# An antibody Fv at the helix and strand surface of a Treponema Mrr-like protein

The target was the restriction system protein Mrr-like N-terminal domain-containing protein from Treponema, and the sequence used may be a single domain of it. Nothing was measured in a lab: every structure was computed, and every effect was judged from the modelled interface.

Target sequence: MFTATKIETEVLKILNQIEFLEKEQTIEEIFQNREKNSAATPQMIKNALNGCIAKGFAAPTGDGNFKITEEGKKQI

Starting Fv: VH: EVKLVESGGGLVKLGGSLKLSCAASGFTFSKYSMSWVRQTPEKRLELVAAIIRKGGTTYYPDTVKGLFTISRDNAKNTLYLQMSRLKSEDTALYYCTRDFSIGDTFSFMDYWGQGTSVTVSS VL: DIVLTQSTSSLSASLGDRVTITCRASQDINYVLSWYQQRPDGTVKLLIYYTRRLQSGVPSRFSGSGSGTDYSLTITNLEQEDIATYFCQQGDSNSGITFGGGTKLEIK

Co-folded model of the target and the binder:
């Protein structure tokens, strides 16, 4: 059983939010919607997203887009 | 079933040219990026060219840049590799691959052909 | 270029064994690591992508793990059909695509 890190959880929450808002689920969109005062850079978000995918919390969907999985939703 | 069939390999002299083809079936060809990966006689695997699903963006390692040209014809479900000014180090088994890559994100090859052999001789 | 080192070039094991094949990257590749099986006839199949995601149709006795620079492929309950050479591959878009040197698995 895997557990999301703090930044992975932040990324998953944003993915869930922007999916609900029907926005593009790209690294750039995740970055634009980060929490106020977040120190996360686009590279830190990319790294966290890779970890999420490896753990089964997210999946690539095409054209630079990603989605949160049901297991990922359990982390937030 | 996804099927990739390479052709066009053979014996070619130093400095010569050769064009490889890969016939694709069992999937919507235009939705996938494609690559050529070669295996040298020493059994090392090397990416030699990649092309996005619409055919506009290509990638080459420095070793073949300006010498190899990857292209695709989505209407014919065919991938090509034009090789020019061939050197002995281009001797290899050339695989056609279907890539699961998305823009500038991680790329991996989810289906491979059987390969076509290229031998460059003096 | 990111260099992938598979420190074991050849490995012998018995049917039913558990084997682990390693892949070390010259820098952090942050889970962007795949494993391929090449059978003696030259047939190549994707086994694992993103470190541990199992490709459809691959038996569950194959698994992957790792992070940072250190990654591994584990095969349990080794079968005759697992005679093959195993290659790791990293695919970070900023660093290009490179492959490990391969690990040949033989059944003794």
């Amino acid at each position: 059983m895997f557990t999301a890190t703090k930044i992975e959880t932040e990324v998953l929450k944003i993915l869930n939010q922007i999916e609900f808002l029907e926005k593009e689920q790209t690294i750039e969109e995740i970055f634009q919607n980060r929490e106020k005062n977040s120190a996360a850079t686009p590279q830190m978000i990319k790294n966290a997203l890779n970890g999420c995918i490896a753990k089964g919390f997210a999946a690539p969907t095409g054209d630079g887009n990603f989605k949160i999985t049901e297991e990922g939703k359990k982390q937030i | 079933e996804v099927k990739l069939v390479e052709s066009g390999g053979g014996l070619v002299k130093l400095g010569g040219s050769l064009k490889l083809s890969c016939a694709a079936s069992g999937f919507t060809f235009s939705k996938y990026s494609m690559s050529w990966v070669r295996q040298t006689p020493e059994k090392r695997l090397e990416l030699v060219a990649a092309i996005i699903r619409k055919g506009g963006t290509t990638y080459y390692p420095d070793t073949v840049k300006g010498l190899f040209t990857i292209s695709r014809d989505n209407a014919k479900n065919t991938l090509y590799l034009q090789m020019s000014r061939l050197k002995s180090e281009d001797t290899a088994l050339y695989y056609c691959t279907r890539d699961f890559s998305i823009g500038d994100t991680f790329s991996f090859m989810d289906y491979w052909g059987q390969g076509t052999s290229v031998t460059v001789s003096s | 270029d990111i260099v992938l080192t598979q420190s074991t070039s050849s490995l012998s094991a018995s049917l039913g064994d558990r084997v682990t094949i390693t892949c070390r990257a010259s820098q952090d590749i942050n889970y962007v690591l795949s494993w391929y099986q090449q059978r003696p006839d030259g047939t190549v199949k994707l086994l694992i992508y993103y470190t541990r995601r199992l490709q459809s149709g691959v038996p569950s006795r194959f698994s992957g793990s790792g992070s940072g620079t250190d990654y591994s492929l584990t095969i349990t309950n080794l079968e005759q059909e697992d005679i093959a050479t195993y290659f790791c591959q990293q695919g970070d878009s900023n660093s290009g695509i490179t492959f490990g040197g391969g690990t040949k698995l033989e059944i003794k």

Residues are numbered sequentially along each chain, with antibody residues marked VH or VL.

In the starting model, the light chain lay along a target helix. VL Asp92 formed a salt bridge with target Lys46, VL Asn30 hydrogen-bonded to Asn47, and VL Tyr31 and Tyr50 between them covered Asn50, Gly51, Ile53 and Ala54. VL Arg52 rested on target Phe2 and Ala54, while VL Arg53 hydrogen-bonded to the backbone of Ile53 and Ala58. On the heavy chain, VH Phe100 and Ile102 packed against target Pro60 in a neighbouring strand, and VH Arg53 paired with Asp63 in the loop beyond.

Each trial was built on and compared with the best design so far, called the reference.

## Along the target helix

Trial 1 made the CDR-L2 replacement VL Tyr50→Lys, which was predicted to weaken binding greatly. The tyrosine had packed against target Asn50 and Ile53. Lysine trades a broad ring for a flexible, charged chain, probably a poor cover for the nonpolar Ile53, but the variant could not be placed with confidence.

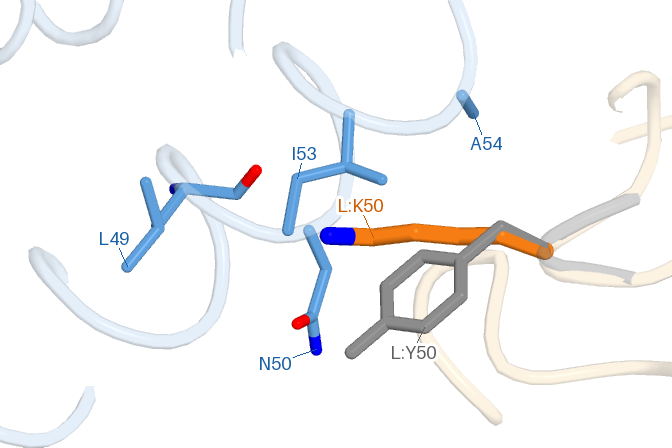
VL Tyr50→Lys laid onto the earlier pose near target Leu49, Asn50, Ile53 and Ala54, with the old side chain gray, the new one orange and target residues blue. Throughout, dashed lines are the polar contacts of just the one model drawn; the text counts only contacts that most of the models share.

In trial 2, VH Thr105→Leu/VL Asn30→Ser brought a predicted loss. In CDR-H3, where threonine had made no lasting contact, leucine settled against target Ile27, Lys46, Leu49 and Phe66, and VL Tyr50 also reached Ala54. In CDR-L1, serine gave up the asparagine's hydrogen bonds and packing with target Asn47, making a backbone hydrogen bond to Asn50 instead. The lost polar contacts may have outweighed the new packing, though the two effects could not be separated.

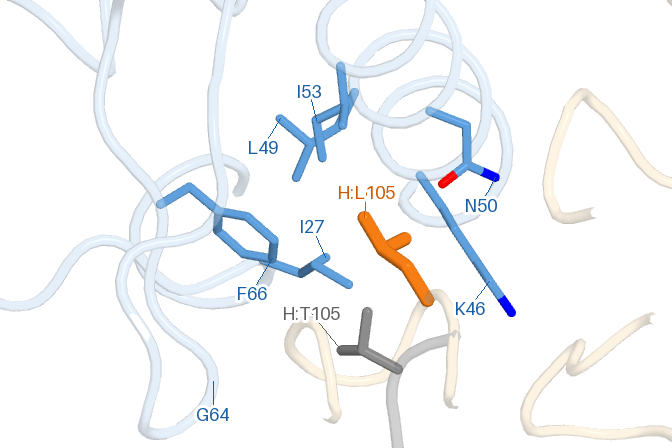
VH Thr105→Leu with target Ile27, Lys46, Leu49, Asn50, Ile53, Gly64 and Phe66.

Trial 3, VL Tyr50→Asp, was predicted to be very harmful. No reliable pose emerged to replace the ring's contacts with target Asn50 and Ile53. A short carboxylate offers little packing surface and is costly to bury, and with both charges faring badly, the patch seemed to prefer a neutral partner.

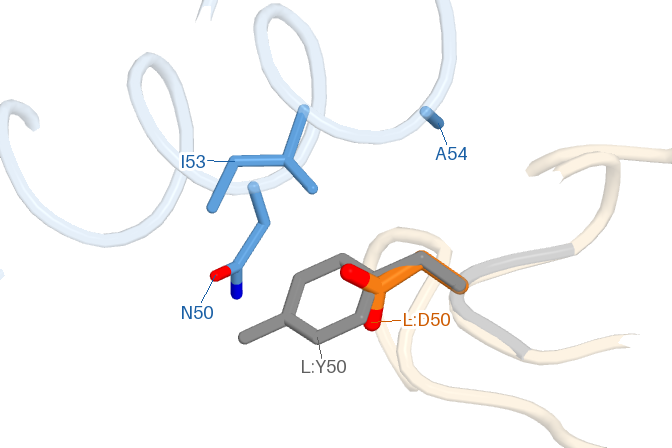
VL Tyr50→Asp laid onto the earlier pose beside target Asn50, Ile53 and Ala54.

For trial 4, VL Asn30→Gly, the predicted effect was negative. Glycine has no side chain to reproduce the amide's hydrogen bonds to target Asn47, and it makes a loop more flexible. The pose was uncertain, but the result agreed with trial 2 in suggesting that this asparagine mattered.

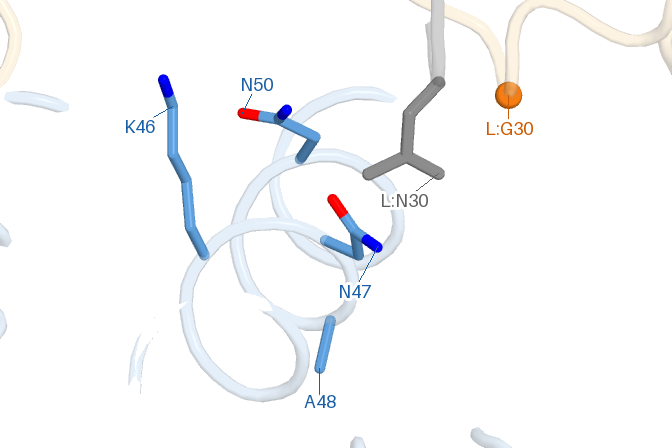
VL Asn30→Gly near target Lys46, Asn47, Ala48 and Asn50.

Trial 5 tested VH Thr105→Phe, which was predicted to be harmless but no improvement. Neither the threonine nor the phenylalanine touched the target consistently, so the added hydrophobic surface apparently went unused.

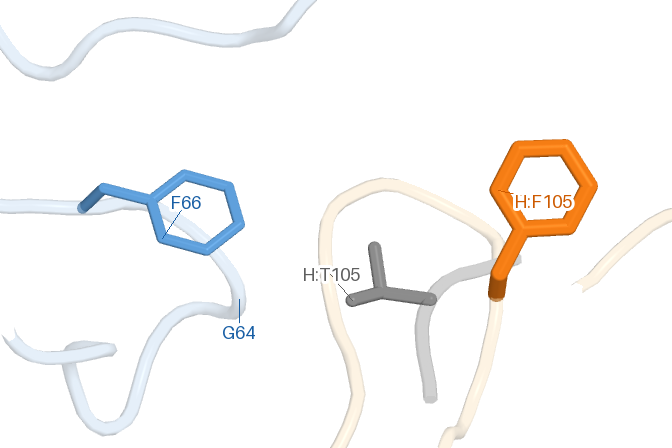
VH Thr105→Phe with target Gly64 and Phe66.

## CDR-H2 and CDR-L2

With VH Arg53→Lys in trial 6, predicted binding stayed about the same. The arginine's salt bridge to target Asp63 gave way to simple packing against that residue. Lysine kept a positive charge near the acid, which may have been enough.

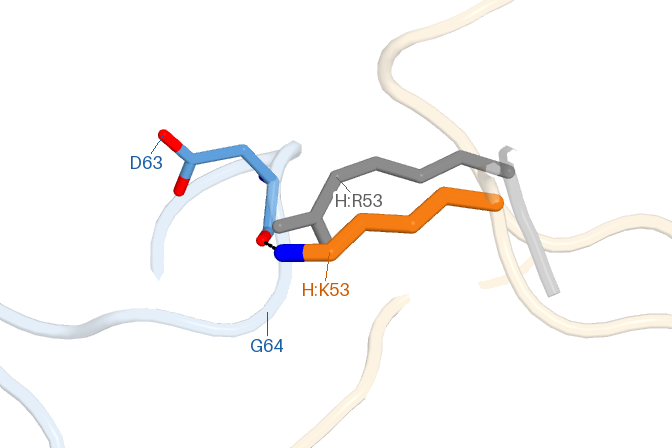
VH Arg53→Lys near target Asp63 and Gly64, with the old binder laid onto the new pose.

Trial 7 introduced VL Arg53→Ser, and the variant was predicted to bind worse. Arginine had reached the backbone of target Ile53 and Ala58, where the helix gives way to the strand. Its guanidinium group is well suited to donating hydrogen bonds to backbone carbonyls, and serine was probably too short to do so, although its pose remained unresolved.

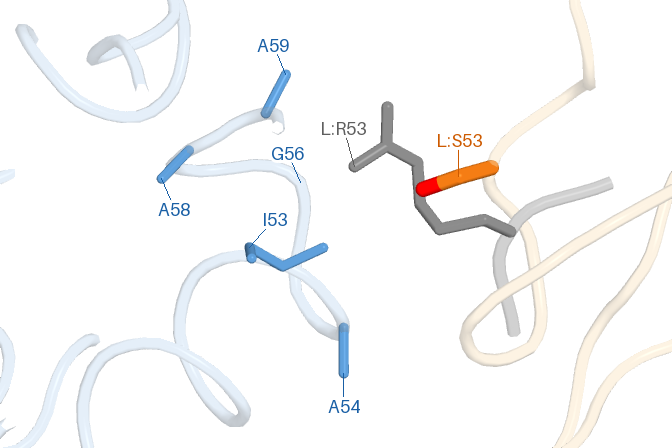
VL Arg53→Ser with target Ile53, Ala54, Gly56, Ala58 and Ala59.

In trial 8, VL Tyr50→Leu was predicted to weaken binding, though less severely than the charged replacements. Again there was no trustworthy pose. Leucine could in principle cover target Ile53, but it lacks the flat ring that had also lain against Asn50. The three variants together suggested that hydrophobicity supplied only part of what tyrosine offered.

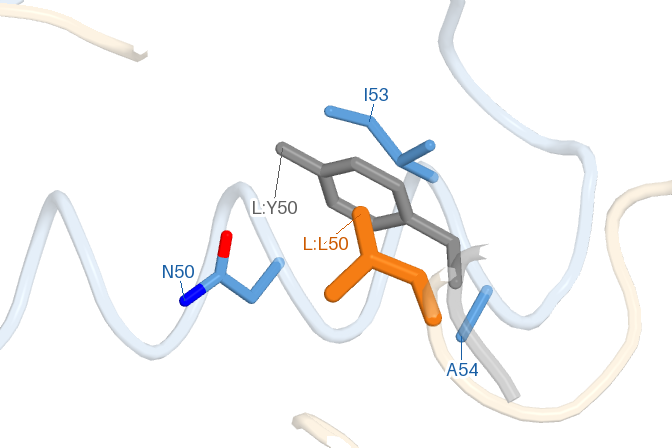
VL Tyr50→Leu beside target Asn50, Ile53 and Ala54.

## CDR-H3 and position 32 of CDR-L1

Trial 9 combined VH Phe100→Trp/VH Ser101→Thr, for a predicted gain. Phenylalanine had touched only target Pro60, whereas tryptophan lay across Pro60, Thr61 and Gly62. Threonine grazed target Gly64, where serine had made no steady contact. VH Gly103 gained a backbone-to-backbone hydrogen bond with Gly64, and VH Arg53 lost its salt bridge to Asp63. The loop seemed to sit better on the strand, though neither replacement could be credited alone. Both were carried into the new reference.

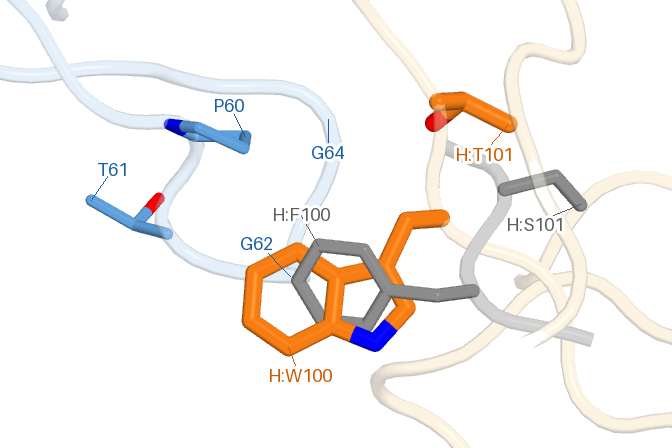
VH Phe100→Trp/VH Ser101→Thr with target Pro60, Thr61, Gly62 and Gly64.

The replacement in trial 10, VL Val32→Leu, was predicted to be harmful. Both side chains packed against target Asn50. VL Asn30 and Tyr31 gained contacts with Asn50, and VL Arg53 with Ile53, but the bond from VH Gly103 to target Gly64 disappeared. The larger residue may have shifted the Fv at the heavy chain's expense.

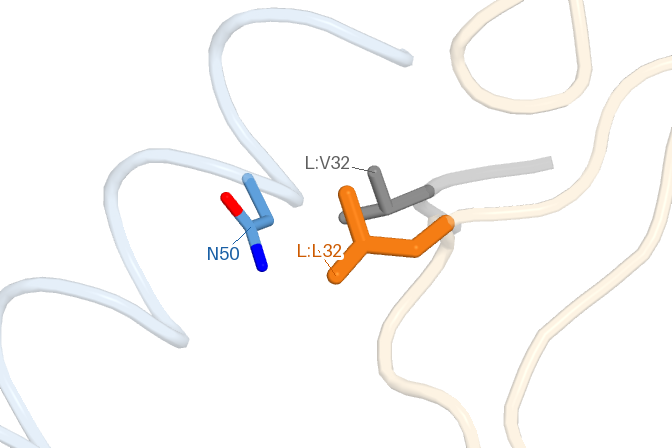
VL Val32→Leu beside target Asn50.

Trial 11, VH Thr105→Tyr/VH Phe108→Gln, gave a predicted loss. In this reference, the threonine touched target Lys46 and the phenylalanine packed on Pro60. Tyrosine moved to Ile27, Gly64 and Phe66, while glutamine made no lasting contact. The VH Arg53 salt bridge returned, but VH Ile102 left Pro60 and VH Gly103 lost its bond to Gly64. Reduced nonpolar cover on the proline was a plausible cause, although either replacement could have disturbed the loop.

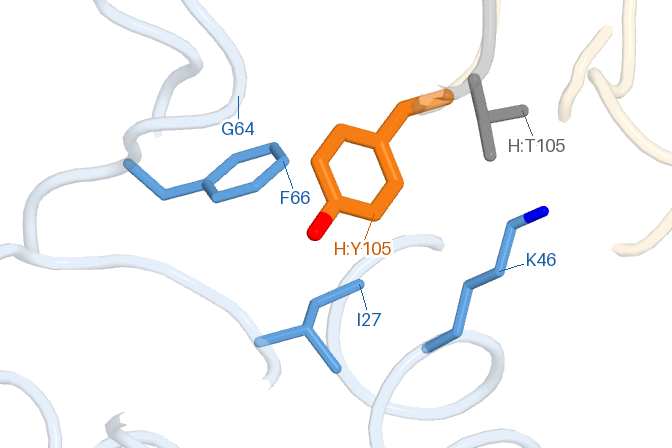
VH Thr105→Tyr with target Ile27, Lys46, Gly64 and Phe66.

VL Val32→Ile, in trial 12, was also predicted to bind worse. Isoleucine kept the contact with target Asn50, yet VH Ile102 came off Pro60. Like leucine, it added one carbon and cost a CDR-H3 contact, suggesting little spare room at this position.

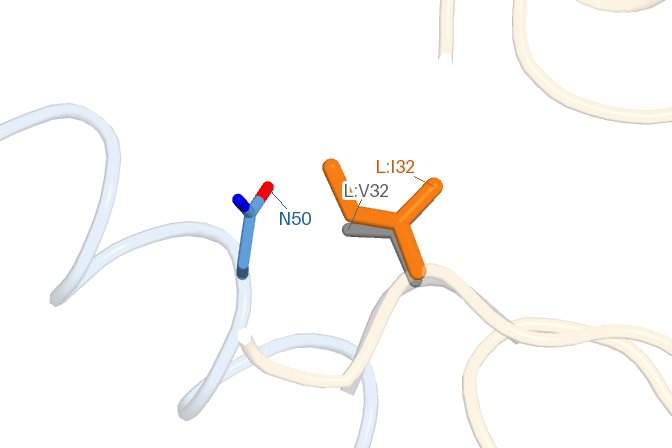
VL Val32→Ile beside target Asn50.

Trial 13 paired VH Trp100→Phe/VH Thr105→Glu, and the predicted effect was negative. Phenylalanine retained the contacts with target Pro60, Thr61 and Gly62, so that footprint did not require tryptophan. Glutamate kept the threonine's packing on target Lys46 and added a salt bridge. VL Arg53 gained packing on Ile53 and Gly56, while VL Val32 lost Asn50. These contacts did not clearly explain the decline, and the pairing left open which replacement caused it.

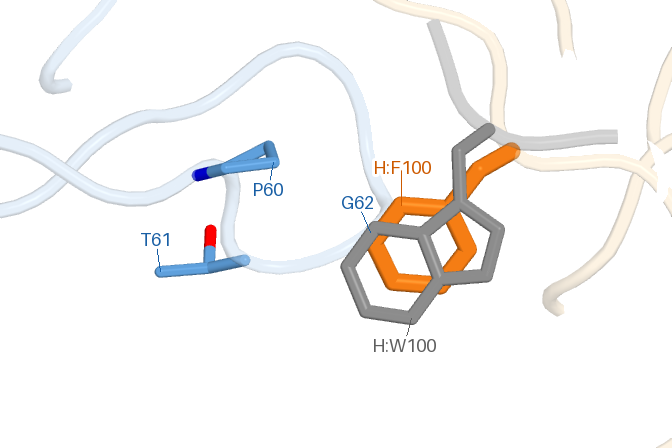
VH Trp100→Phe with target Pro60, Thr61 and Gly62.

## CDR-L3, CDR-L1 and the base of CDR-H3

In trial 14, VL Asp92→Phe was predicted to strengthen binding. The aspartate, originally in a salt bridge, only brushed target Lys46 and Asn50 in this reference. Phenylalanine made similarly light contact with Gln43, Asn47 and Asn50, and VL Asn94 gained a hydrogen bond to Lys46. Shedding a poorly paired charge, or the neighbour's new bond, may have mattered more than the ring's own packing. This variant became the reference.

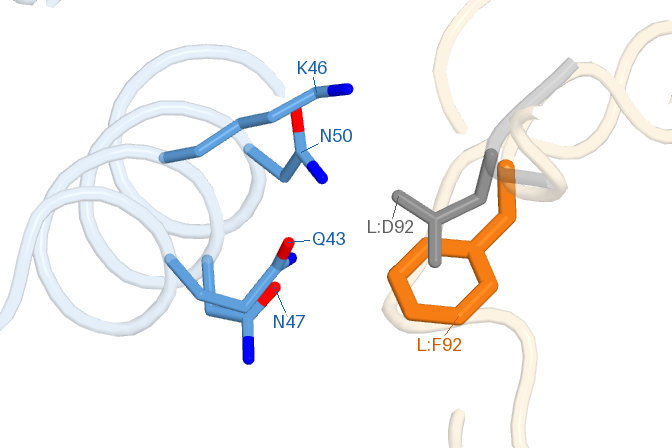
VL Asp92→Phe with target Gln43, Lys46, Asn47 and Asn50.

Trial 15, VL Tyr31→Ile, produced a large predicted loss. Tyrosine had lain over target Gly51 and Ala54, whereas isoleucine touched Asn50 and Ala54. VH Lys31 picked up target Asp63, but VH Gly103 lost its bond to Gly64. Glycine and alanine leave a shallow patch on a helix, which a flat ring probably covered much better than a branched side chain.

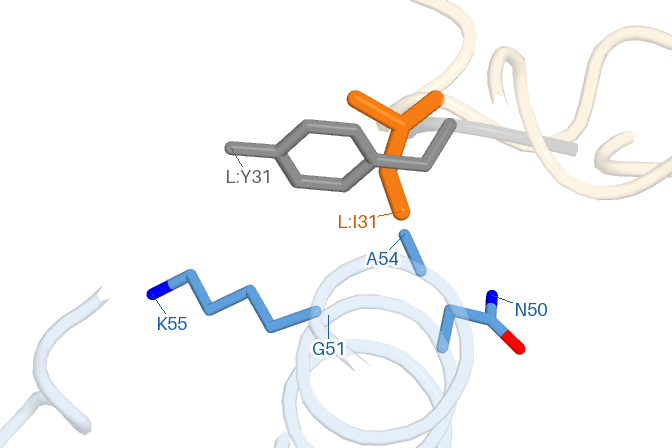
VL Tyr31→Ile with target Asn50, Gly51, Ala54 and Lys55.

Trial 16 made VH Asp99→Leu, which was predicted to be helpful. Aspartate had made no steady contact, and leucine only skimmed target Asp63. The larger changes lay in CDR-H1, where VH Tyr32 packed on Asp63 and VH Ser33 bonded to it through both backbone and side chain. The VH Gly103 and VL Asn94 hydrogen bonds were lost, so neither appeared indispensable. Removing a negative charge may have let the acidic target loop settle closer. The replacement was kept.

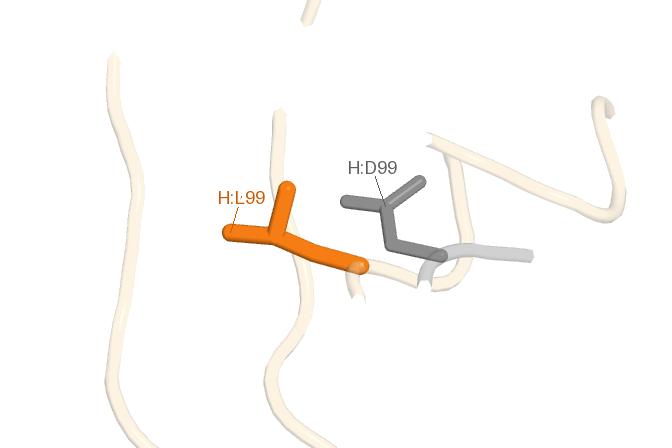
VH Asp99→Leu, with no target residue close enough to be drawn.

## The whole interface

The best design came from trial 16 and carried VH Asp99→Leu/VH Phe100→Trp/VH Ser101→Thr/VL Asp92→Phe. It was predicted to bind far better than the starting Fv, with a confidently modelled interface.

Final Fv: VH: EVKLVESGGGLVKLGGSLKLSCAASGFTFSKYSMSWVRQTPEKRLELVAAIIRKGGTTYYPDTVKGLFTISRDNAKNTLYLQMSRLKSEDTALYYCTRLWTIGDTFSFMDYWGQGTSVTVSS VL: DIVLTQSTSSLSASLGDRVTITCRASQDINYVLSWYQQRPDGTVKLLIYYTRRLQSGVPSRFSGSGSGTDYSLTITNLEQEDIATYFCQQGFSNSGITFGGGTKLEIK

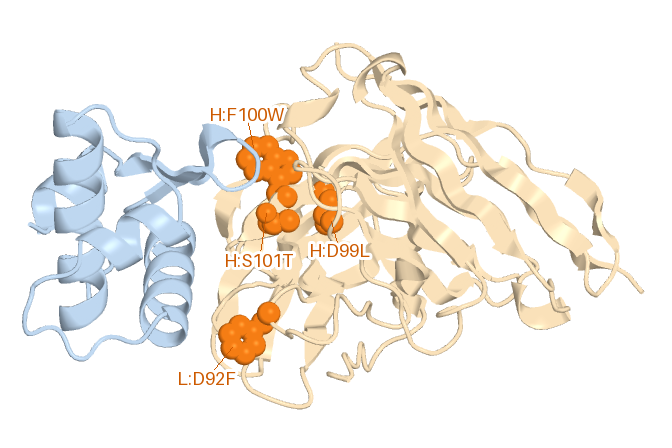
The whole final complex, with the target pale blue, the binder pale orange and side chains that differ from the start as orange spheres.

Along the target helix, the predictions favored the original light-chain residues: tyrosine at VL 31 over Gly51 and Ala54, tyrosine at VL 50 against Asn50, Ile53 and Ala54, and a compact valine at VL 32. They also favored an amide at VL 30 for target Asn47 and a long hydrogen-bond donor at VL 53 for the backbone of Ile53 and Ala58. VL Arg52, never varied, kept its place on target Phe2 and Ala54.

On the strand and loop, the favored design laid an aromatic ring, VH Trp100, across target Pro60 to Asp63, with framework residue VL Tyr49 also on Pro60. It surrounded target Asp63 with hydrogen-bond donors from VH Ser33, Arg53 and Thr101, and with packing from VH Tyr32. VH Ile102 filled the largely nonpolar patch at target Lys46, Leu49 and Phe66, and VH Asp104 paired with the lysine's charge.

The predictions argued against charge at VL 50, loss of either tyrosine ring at VL 31 or 50, extra bulk at VL 32, and shorter side chains at VL 30 or 53. No variant with a replacement at VH 105 improved on its reference, even with new contacts. At VL 92 and VH 99, nonpolar residues were favored over aspartates that had no firm partner on the target.